# Reshaping a minibinder for RsbRB

The target is the RsbT co-antagonist protein RsbRB, from Bacillales.

Target sequence: MHRNRELYSFLSDKATQLTEDWYATLNKNDQVGVYSSPDPRVIEKLKQQNHQFHLHFFKIFTLEECQFFDLLDDWIDDIGSDEEHLNTPIYFILREFFRTQNQYLDYIEQFVALHEGKYTQAEVNAWNRVVVKVFSEVMERFTQANHRYANKIMMDQQQTIVELSSPIISLKDHTALLPLIGNIDTARGMSLLESTLQQCAEKSVTRLFIDLSGVHAIDEVSAHQLSQLIESLHLIGIDTTLSGLQPDIAMKAVKLQLPFDKVTVKSTLAQAINTII

Starting binder sequence: MTKYEQVEADMREFIAHASKHPPTEENKQDRVEAVILAPKYINYLITDEEFERLRVLLRKANEAAQ

Structure prediction before any mutation:
């Protein structure tokens, strides 16, 4: 139905022209991103990637859809790891996918005109529909990769802030202190978790005091993050003591189901430290 | 079973064992790495490289626990 060897050969023979025409009409006035780069190496890589996209895409006209989409994943992974594309605003990437989609629809129209009367309208409709379907899948997967990259950048920035501002403080006898200050959203909580576990492992910590006197609000997100930290510390064999839990925060923590059964709780840091002496 | 379903099954087995058995000197470093990577998976923040590393770590830990 959508498969046709003559269409495949026609479009594949056009792949170089598709790339050159695409690049010749590319808007080079973008202020950022890969499409406005003056670097000849970036330009050559960009053209090669565009050309390879055509060659991979046109295989849809020779393969079953499931086979094609399995092969497409490898190509999406390669482009999705490309730093130049990852640093390009997603709306420029989508713009260029739409331009390329129009190029393919135009060439399908040319192919049909060159073979007047040979193909049914149902066949032509199937070709156009599969082009739209593949571009829809490509755009969705690329948008997901771009979203994951943006989240990774945000998490890396938060990790750096945590490492510079929230070191664990070594005490005696494989014991350390983690002072928590301020709100713990998902990004900070994940960075704090990783930093705390790494520092505890590096310093051979077996007992960690977590001081909450600087935490003036707790919500479902911060309770979840603190719970993940406590449970993760338990899984690596670290005994946890919470201290400085203000009365109103303690009542909210009970309602939010913090795992108090896995920790010792003390009202002040001084009281908590005295239990180890 | 997809690779994601397999990771989730392996993670449940890993957590069940680790909750009952303190780390050994032999597995301590691997366990720390797995416990760092697992929340990244759960929160949709794991990279493909980290995901494959997590799969290896969970499989290794579960095989050693048998």
């Amino acid at each position: 139905m959508h498969r046709n060897r003559e269409l495949y050969s026609f479009l594949s023979d056009k792949a170089t022209q598709l790339t050159e025409d695409w690049y010749a009409t590319l808007n080079k006035n973008d202020q950022v991103g890969v499409y406005s780069s003056p670097d000849p190496r970036v330009i050559e890589k960009l053209k090669q990637q565009n050309h390879q996209f055509h060659l991979h895409f046109f295989k849809i006209f020779t393969l079953e859809e499931c086979q094609f989409f399995d092969l497409l994943d490898d190509w999406i992974d390669d482009i999705g790891s490309d730093e130049e594309h990852l640093n390009t605003p997603i709306y420029f990437i989508l713009r260029e996918f739409f331009r390329t989609q129009n190029q393919y629809l135009d060439y399908i129209e040319q192919f049909v005109a060159l073979h007047e009367g040979k193909y049914t309208q149902a066949e032509v409709n199937a070709w156009n529909r599969v082009v739209v379907k593949v571009f829809s899948e490509v755009m969705e997967r690329f948008t997901q990769a771009n979203h994951r990259y943006a989240n990774k950048i945000m998490m890396d920035q938060q990790q750096t802030i945590v490492e510079l501002s929230s070191p664990i403080i070594s005490l005696k006898d494989h014991t350390a202190l983690l002072p928590l200050i301020g709100n713990i959203d998902t990004a900070r909580g994940m960075s704090l978790l990783e930093s705390t576990l790494q520092q505890c492992a590096e310093k051979s910590v077996t007992r960690l005091f977590i001081d909450l006197s600087g935490v003036h609000a707790i919500d479902e997100v911060s309770a979840h993050q603190l719970s993940q930290l406590i449970e993760s510390l338990h899984l690596i064999g670290i005994d946890t003591t919470l201290s400085g839990l203000q009365p109103d925060i303690a009542m909210k923590a009970v309602k939010l189901q913090l795992p108090f059964d896995k920790v010792t709780v003390k009202s002040t840091l001084a009281q908590a430290i005295n239990t180890i002496i | 079973m997809t690779k994601y379903e397999q990771v989730e099954a392996d993670m449940r087995e890993f957590i069940a064992h680790a909750s009952k058995h303190p780390p050994t000197e032999e597995n301590k470093q691997d366990r720390v790495e797995a416990v760092i990577l697992a929340p990244k998976y759960i929160n949709y923040l794991i990279t493909d490289e980290e995901f494959e590393r997590l799969r290896v770590l969970l499989r290794k830990a579960n095989e050693a626990a048998q």

Every structure and every effect on binding described here is a computational prediction rather than a measurement.

## Design 1: Position 23

Substituting P to G at position 23 of the binder is predicted to be harmful. The proline sits in a loop and rests against the target's I236 and G237. With glycine there, the binder can no longer be placed reliably on the target. Glycine removes both the ring's nonpolar surface and its restraint on the backbone, and either could matter. The starting design stays.

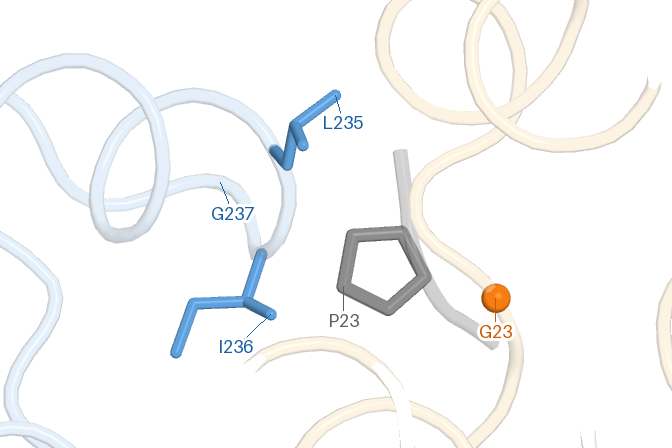
P to G at position 23, with the old side chain in gray, the new residue in orange and target residues L235, I236 and G237 in blue. Dashes in these pictures mark polar contacts in a single prediction; only those that persist from model to model count as bonds in the text.

## Design 2: Positions 18, 40 and 48

Combining A to T at position 18, K to E at position 40 and D to S at position 48 gives a large predicted loss. Beforehand, the binder's A18 in helix 1 grazes target L235, K40 in helix 2 forms a salt bridge with target E194, and D48 in helix 3 lies near target D77. Afterward, no dependable binding arrangement emerges. Putting a negative charge opposite E194 is a plausible cause, though the substitutions are not tested separately.

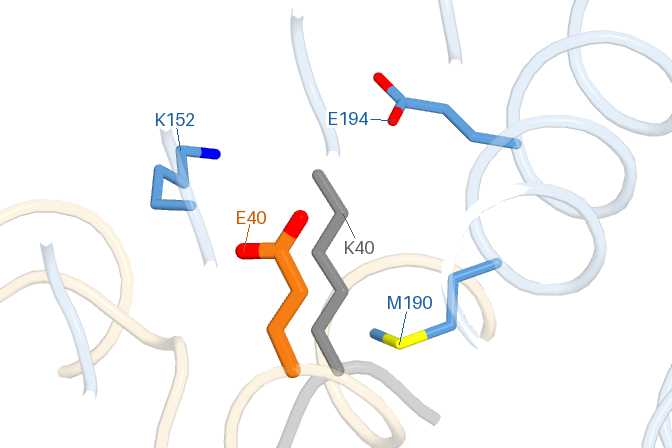
K to E at position 40, with target residues K152, M190 and E194.

## Design 3: Positions 31, 40 and 47

Together, R to M at position 31, K to E at position 40 and T to L at position 47 are predicted to be very harmful. The binder's R31, in helix 2, hydrogen-bonds to the backbone of target L235 and leans on I236, while loop residue T47 has no lasting contact. Methionine cannot donate that hydrogen bond, and glutamate again reverses the charge facing target E194. Either may explain why the binder's placement becomes uncertain.

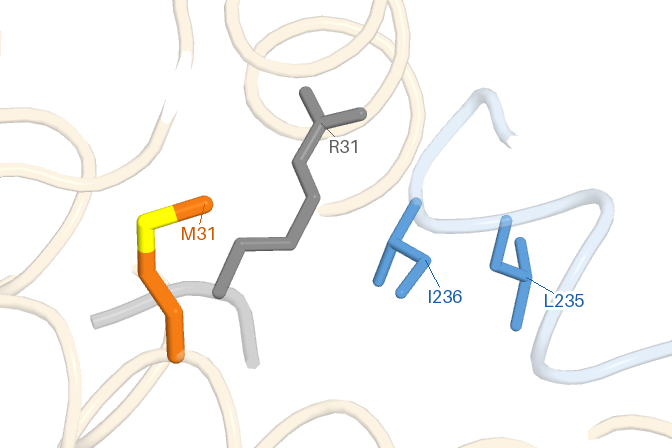
R to M at position 31, with target residues L235 and I236.

## Design 4: Positions 23, 39 and 45

This design makes P to G at position 23, P to Q at position 39 and L to D at position 45, for a predicted loss. In the binder's loops, G23 gives up target I236 and G237, and D45 gives up N151 and M155. In helix 2, Q39 keeps target M190, loses L193 and adds hydrogen bonds to Q228 and S232.

Elsewhere, the binder's K28 gains hydrogen bonds to target S204 and the A201 backbone, and its V32 reaches target L197. The lost nonpolar contacts may outweigh all these additions.

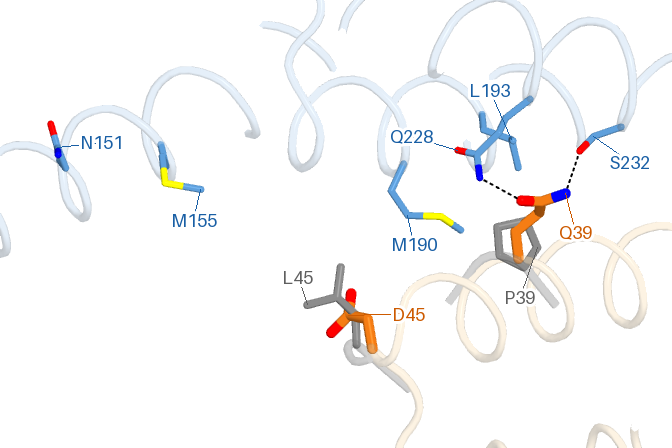
P to Q at position 39 and L to D at position 45, with target residues N151, M155, M190, L193, Q228 and S232.

## Design 5: Position 43

On its own, N to M at position 43 is predicted to be harmful. This helix 2 asparagine only skims the target's T186, M190 and Q228, whereas methionine settles against M190. That closer contact does not explain the loss, though a polar side chain may be a better neighbor for T186 and Q228.

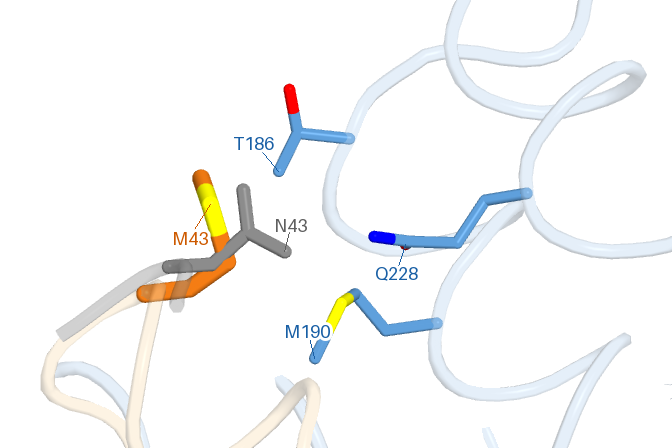
N to M at position 43, with target residues T186, M190 and Q228.

## Design 6: Positions 40, 48 and 50

With K to D at position 40, D to E at position 48 and E to Q at position 50, the predicted loss is large. The binder has no well-defined position on the target. Its helix 3 changes are chemically mild, and E50 has no regular contact to lose. Suspicion falls on position 40, where an acid once more replaces the lysine paired with target E194.

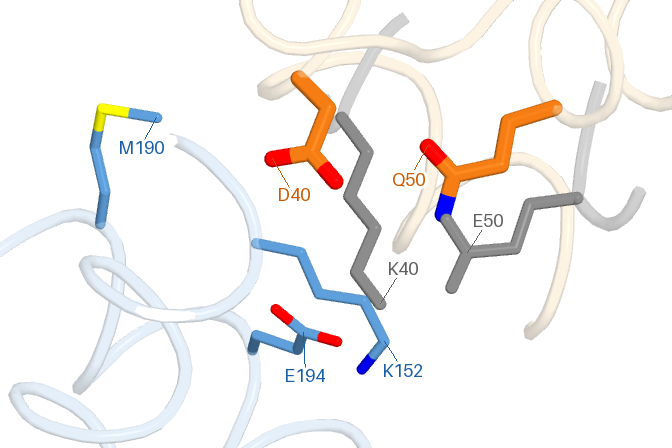
K to D at position 40 and E to Q at position 50, with target residues K152, M190 and E194.

## Design 7: Position 35

Changing V to F at position 35 is predicted to be very harmful. The valine, in helix 2, nestles among the target's L197, S232, L235 and I236. Phenylalanine is also hydrophobic, yet it leaves no convincing model of the complex. Its ring is probably too large for the space. The starting sequence is still the best design so far.

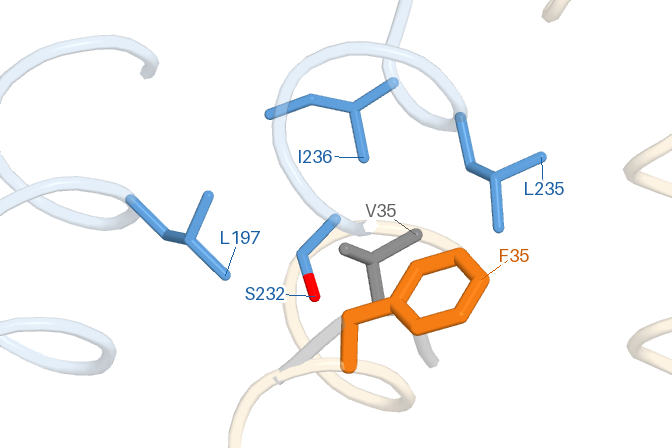
V to F at position 35, with target residues L197, S232, L235 and I236.

## Design 8: Positions 41, 44 and 48

Together, Y to Q at position 41, Y to D at position 44 and D to E at position 48 are predicted to be helpful. Position 41 in helix 2 and position 44 in the following loop have no consistent target contact before or after. The binder's D48 sits near the like-charged target D77, while E48 makes no such lasting approach. Reduced repulsion may contribute, but the contacts offer little explanation. This becomes the best design so far, and all three substitutions carry forward.

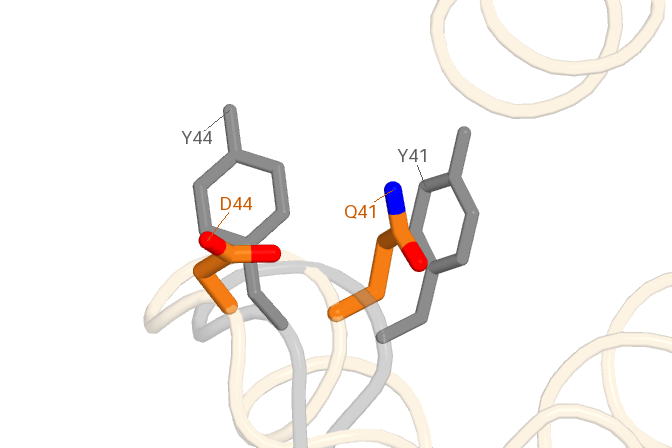
Y to D at position 44 and Y to Q at position 41, with no target residue near enough to draw.

## Design 9: Position 39

Substituting P to E at position 39 brings a predicted gain. In the best design so far, the proline lies against the target's M190, L193 and Q228. Glutamate keeps the contacts with M190 and L193 and forms hydrogen bonds to Q228 and S232, while the binder's I15 picks up target L235.

A nonpolar stem with a polar tip seems well suited to this mixed patch, and removing proline may also steady helix 2. E39 is carried forward.

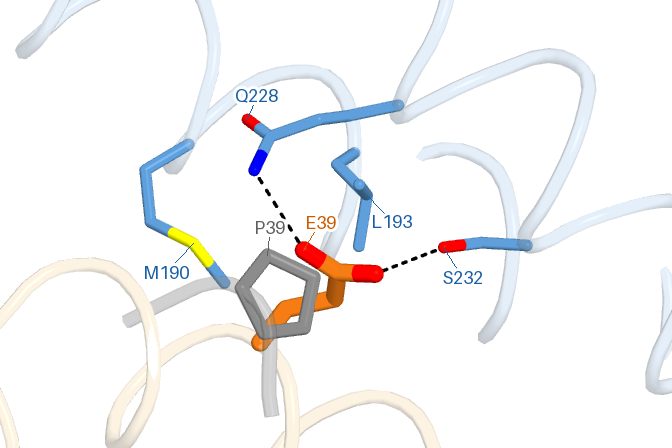
P to E at position 39, with target residues M190, L193, Q228 and S232.

## Design 10: Position 31

For R to I at position 31, the result is a large predicted loss. Arginine's hydrogen bond to the target's L235 backbone disappears, and the shorter isoleucine hardly reaches L235 or I236. The binder also loses a backbone hydrogen bond between its S19 and target H234, along with the contact between its P23 and target G237. R31 appears to hold this whole end of the interface in place.

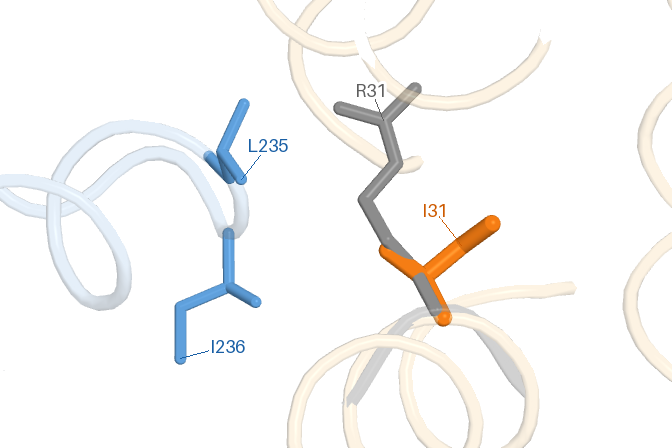
R to I at position 31, with target residues L235 and I236.

## Design 11: Positions 18, 31 and 42

The combination of A to N at position 18, R to Y at position 31 and I to E at position 42 is predicted to be very harmful. Positions 18 and 42 remain in glancing contact with target L235 and Q228, respectively. Y31 lacks the bond to the L235 backbone and only brushes I236.

The binder's S19 and P23 again lose target H234 and G237, and its V35 slips off I236. The resemblance to design 10 suggests that tyrosine cannot stand in for arginine either.

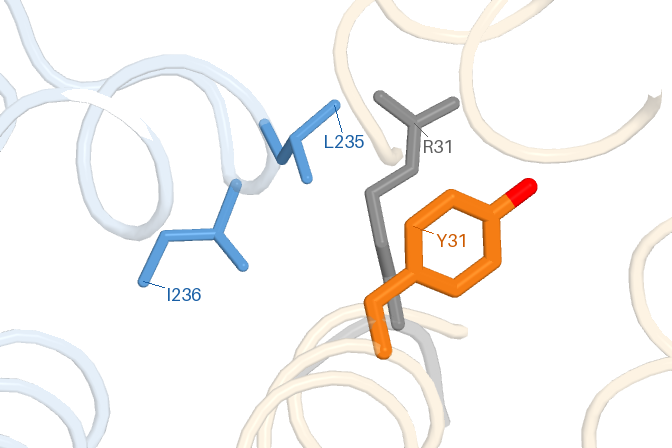
R to Y at position 31, with target residues L235 and I236.

## Design 12: Positions 15, 18 and 45

Making I to F at position 15, A to F at position 18 and L to F at position 45 produces a large predicted loss. In helix 1, position 15 still presses on target L235 and position 18 still just grazes it. L45 now rests on target M190, and phenylalanine extends that contact to N151, M154 and M155. The contacts do not account for the result, although the bulky rings might strain the binder's fold or fit.

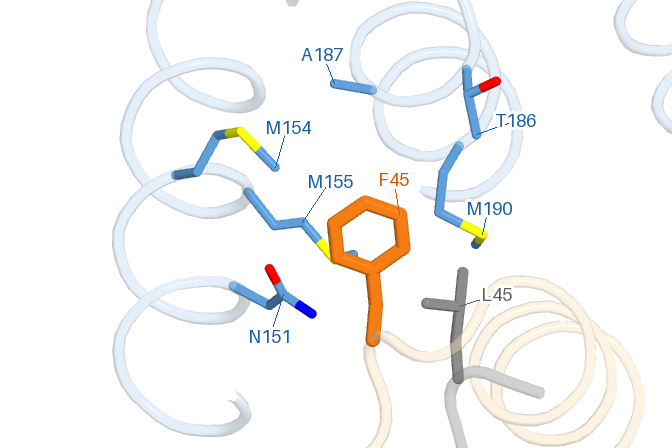
L to F at position 45, with target residues including N151, M154, M155 and M190.

## Design 13: Positions 36, 39 and 42

Here I to M at position 36, E to D at position 39 and I to F at position 42 are jointly predicted to be harmful. All lie in helix 2. I36 spans the target's E194, L197 and Q198, but methionine retains only L197. D39 preserves the hydrogen bonds to target Q228 and S232, and position 42 stays marginal.

The binder's V35 also loses target L197, and its K40 loses M190. Looser packing along the helix is a likely cause, perhaps because flexible methionine fills the space less well than branched isoleucine.

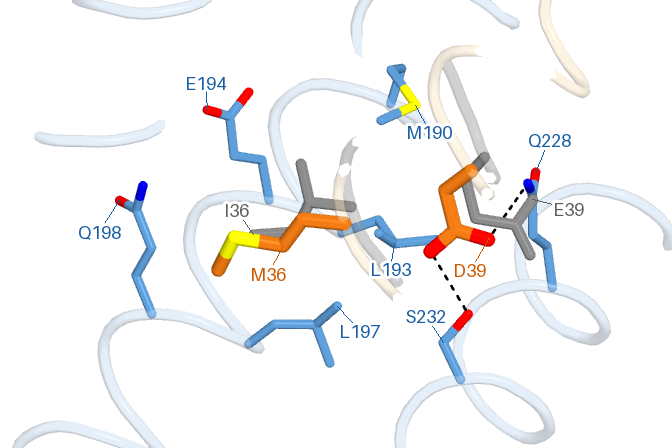
E to D at position 39 and I to M at position 36, with target residues M190, L193, E194, L197, Q198, Q228 and S232.

## Design 14: Positions 19, 28 and 39

Taken together, S to V at position 19, K to Y at position 28 and E to I at position 39 amount to a large predicted loss. In helix 1, V19 loses the backbone hydrogen bond with target H234. In helix 2, position 28 trades a faint contact with target S204 for firmer ones with A201 and I236. I39 keeps target M190 and L193 but cannot hydrogen-bond to Q228 or S232, and the binder's P23 parts from G237. The lost contacts may be responsible, but no single substitution can be blamed.

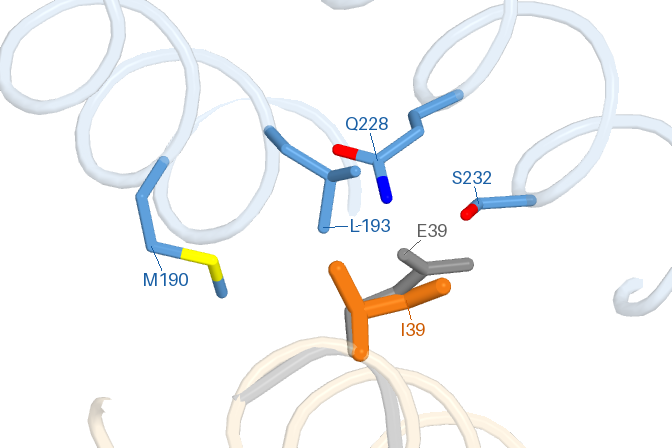
E to I at position 39, with target residues M190, L193, Q228 and S232.

## Design 15: Positions 7, 38 and 39

Combining V to A at position 7, A to M at position 38 and E to T at position 39 is predicted to be helpful. Position 7, in helix 1, stays out of the interface, while M38 in helix 2 gains a light contact with target L235. T39 remains against target M190 and L193 but gives up the hydrogen bonds to Q228 and S232, and the binder's P23 loses G237.

These contacts do not explain the gain. They do suggest that the hydrogen bonds from position 39 and the G237 contact are dispensable. All three substitutions are kept.

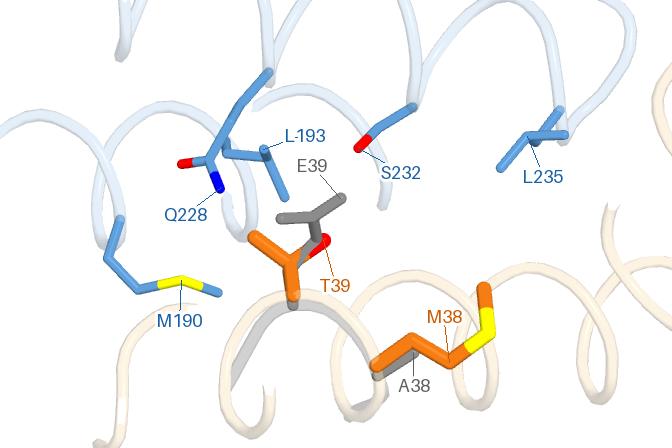
E to T at position 39 and A to M at position 38, with target residues M190, L193, Q228, S232 and L235.

## What RsbRB wants from a binder

Design 15 is the best overall, with a confidently modelled interface and a large predicted gain over the start. It carries A7, M38, T39, Q41, D44 and E48.

Final binder sequence: MTKYEQAEADMREFIAHASKHPPTEENKQDRVEAVILMTKQINDLITEEEFERLRVLLRKANEAAQ

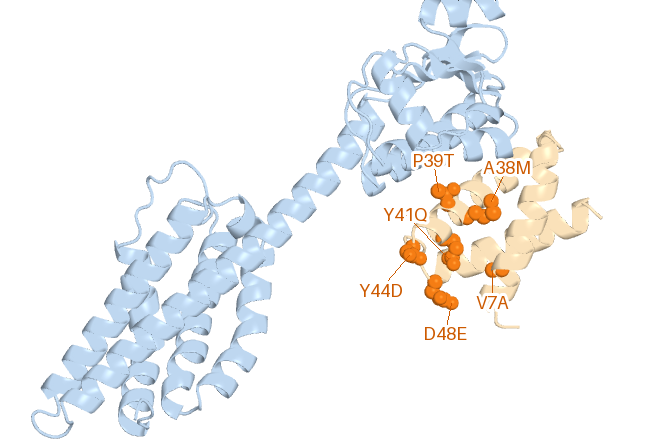
The whole final complex, with the target in pale blue, the binder in pale orange and side chains that differ from the start as orange spheres.

The predictions favor a helix that lays compact, branched side chains along the target's nonpolar surface. The binder's V32, V35 and I36 surround target L197, with V35 also fitting against S232, L235 and I236. At binder position 39, glutamate improves on proline, and threonine works alongside A7 and M38. Both cover target M190 and L193, though so do residues in less favorable designs.

Two positively charged binder residues flank this core: R31, which hydrogen-bonds to the target's L235 backbone, and K40, which pairs with E194. Around the edges, the binder's nonpolar I15, P23 and L45 meet target L235, I236 and M190, respectively. Its S19 has a backbone hydrogen bond with target H234, and its N43 hydrogen-bonds to Q228.

The predictions argue against glycine at position 23, replacing R31, phenylalanine at position 35 and methionine at position 43. An acid at position 40 and the set of phenylalanines at 15, 18 and 45 also look best avoided, although that evidence comes only from combined substitutions.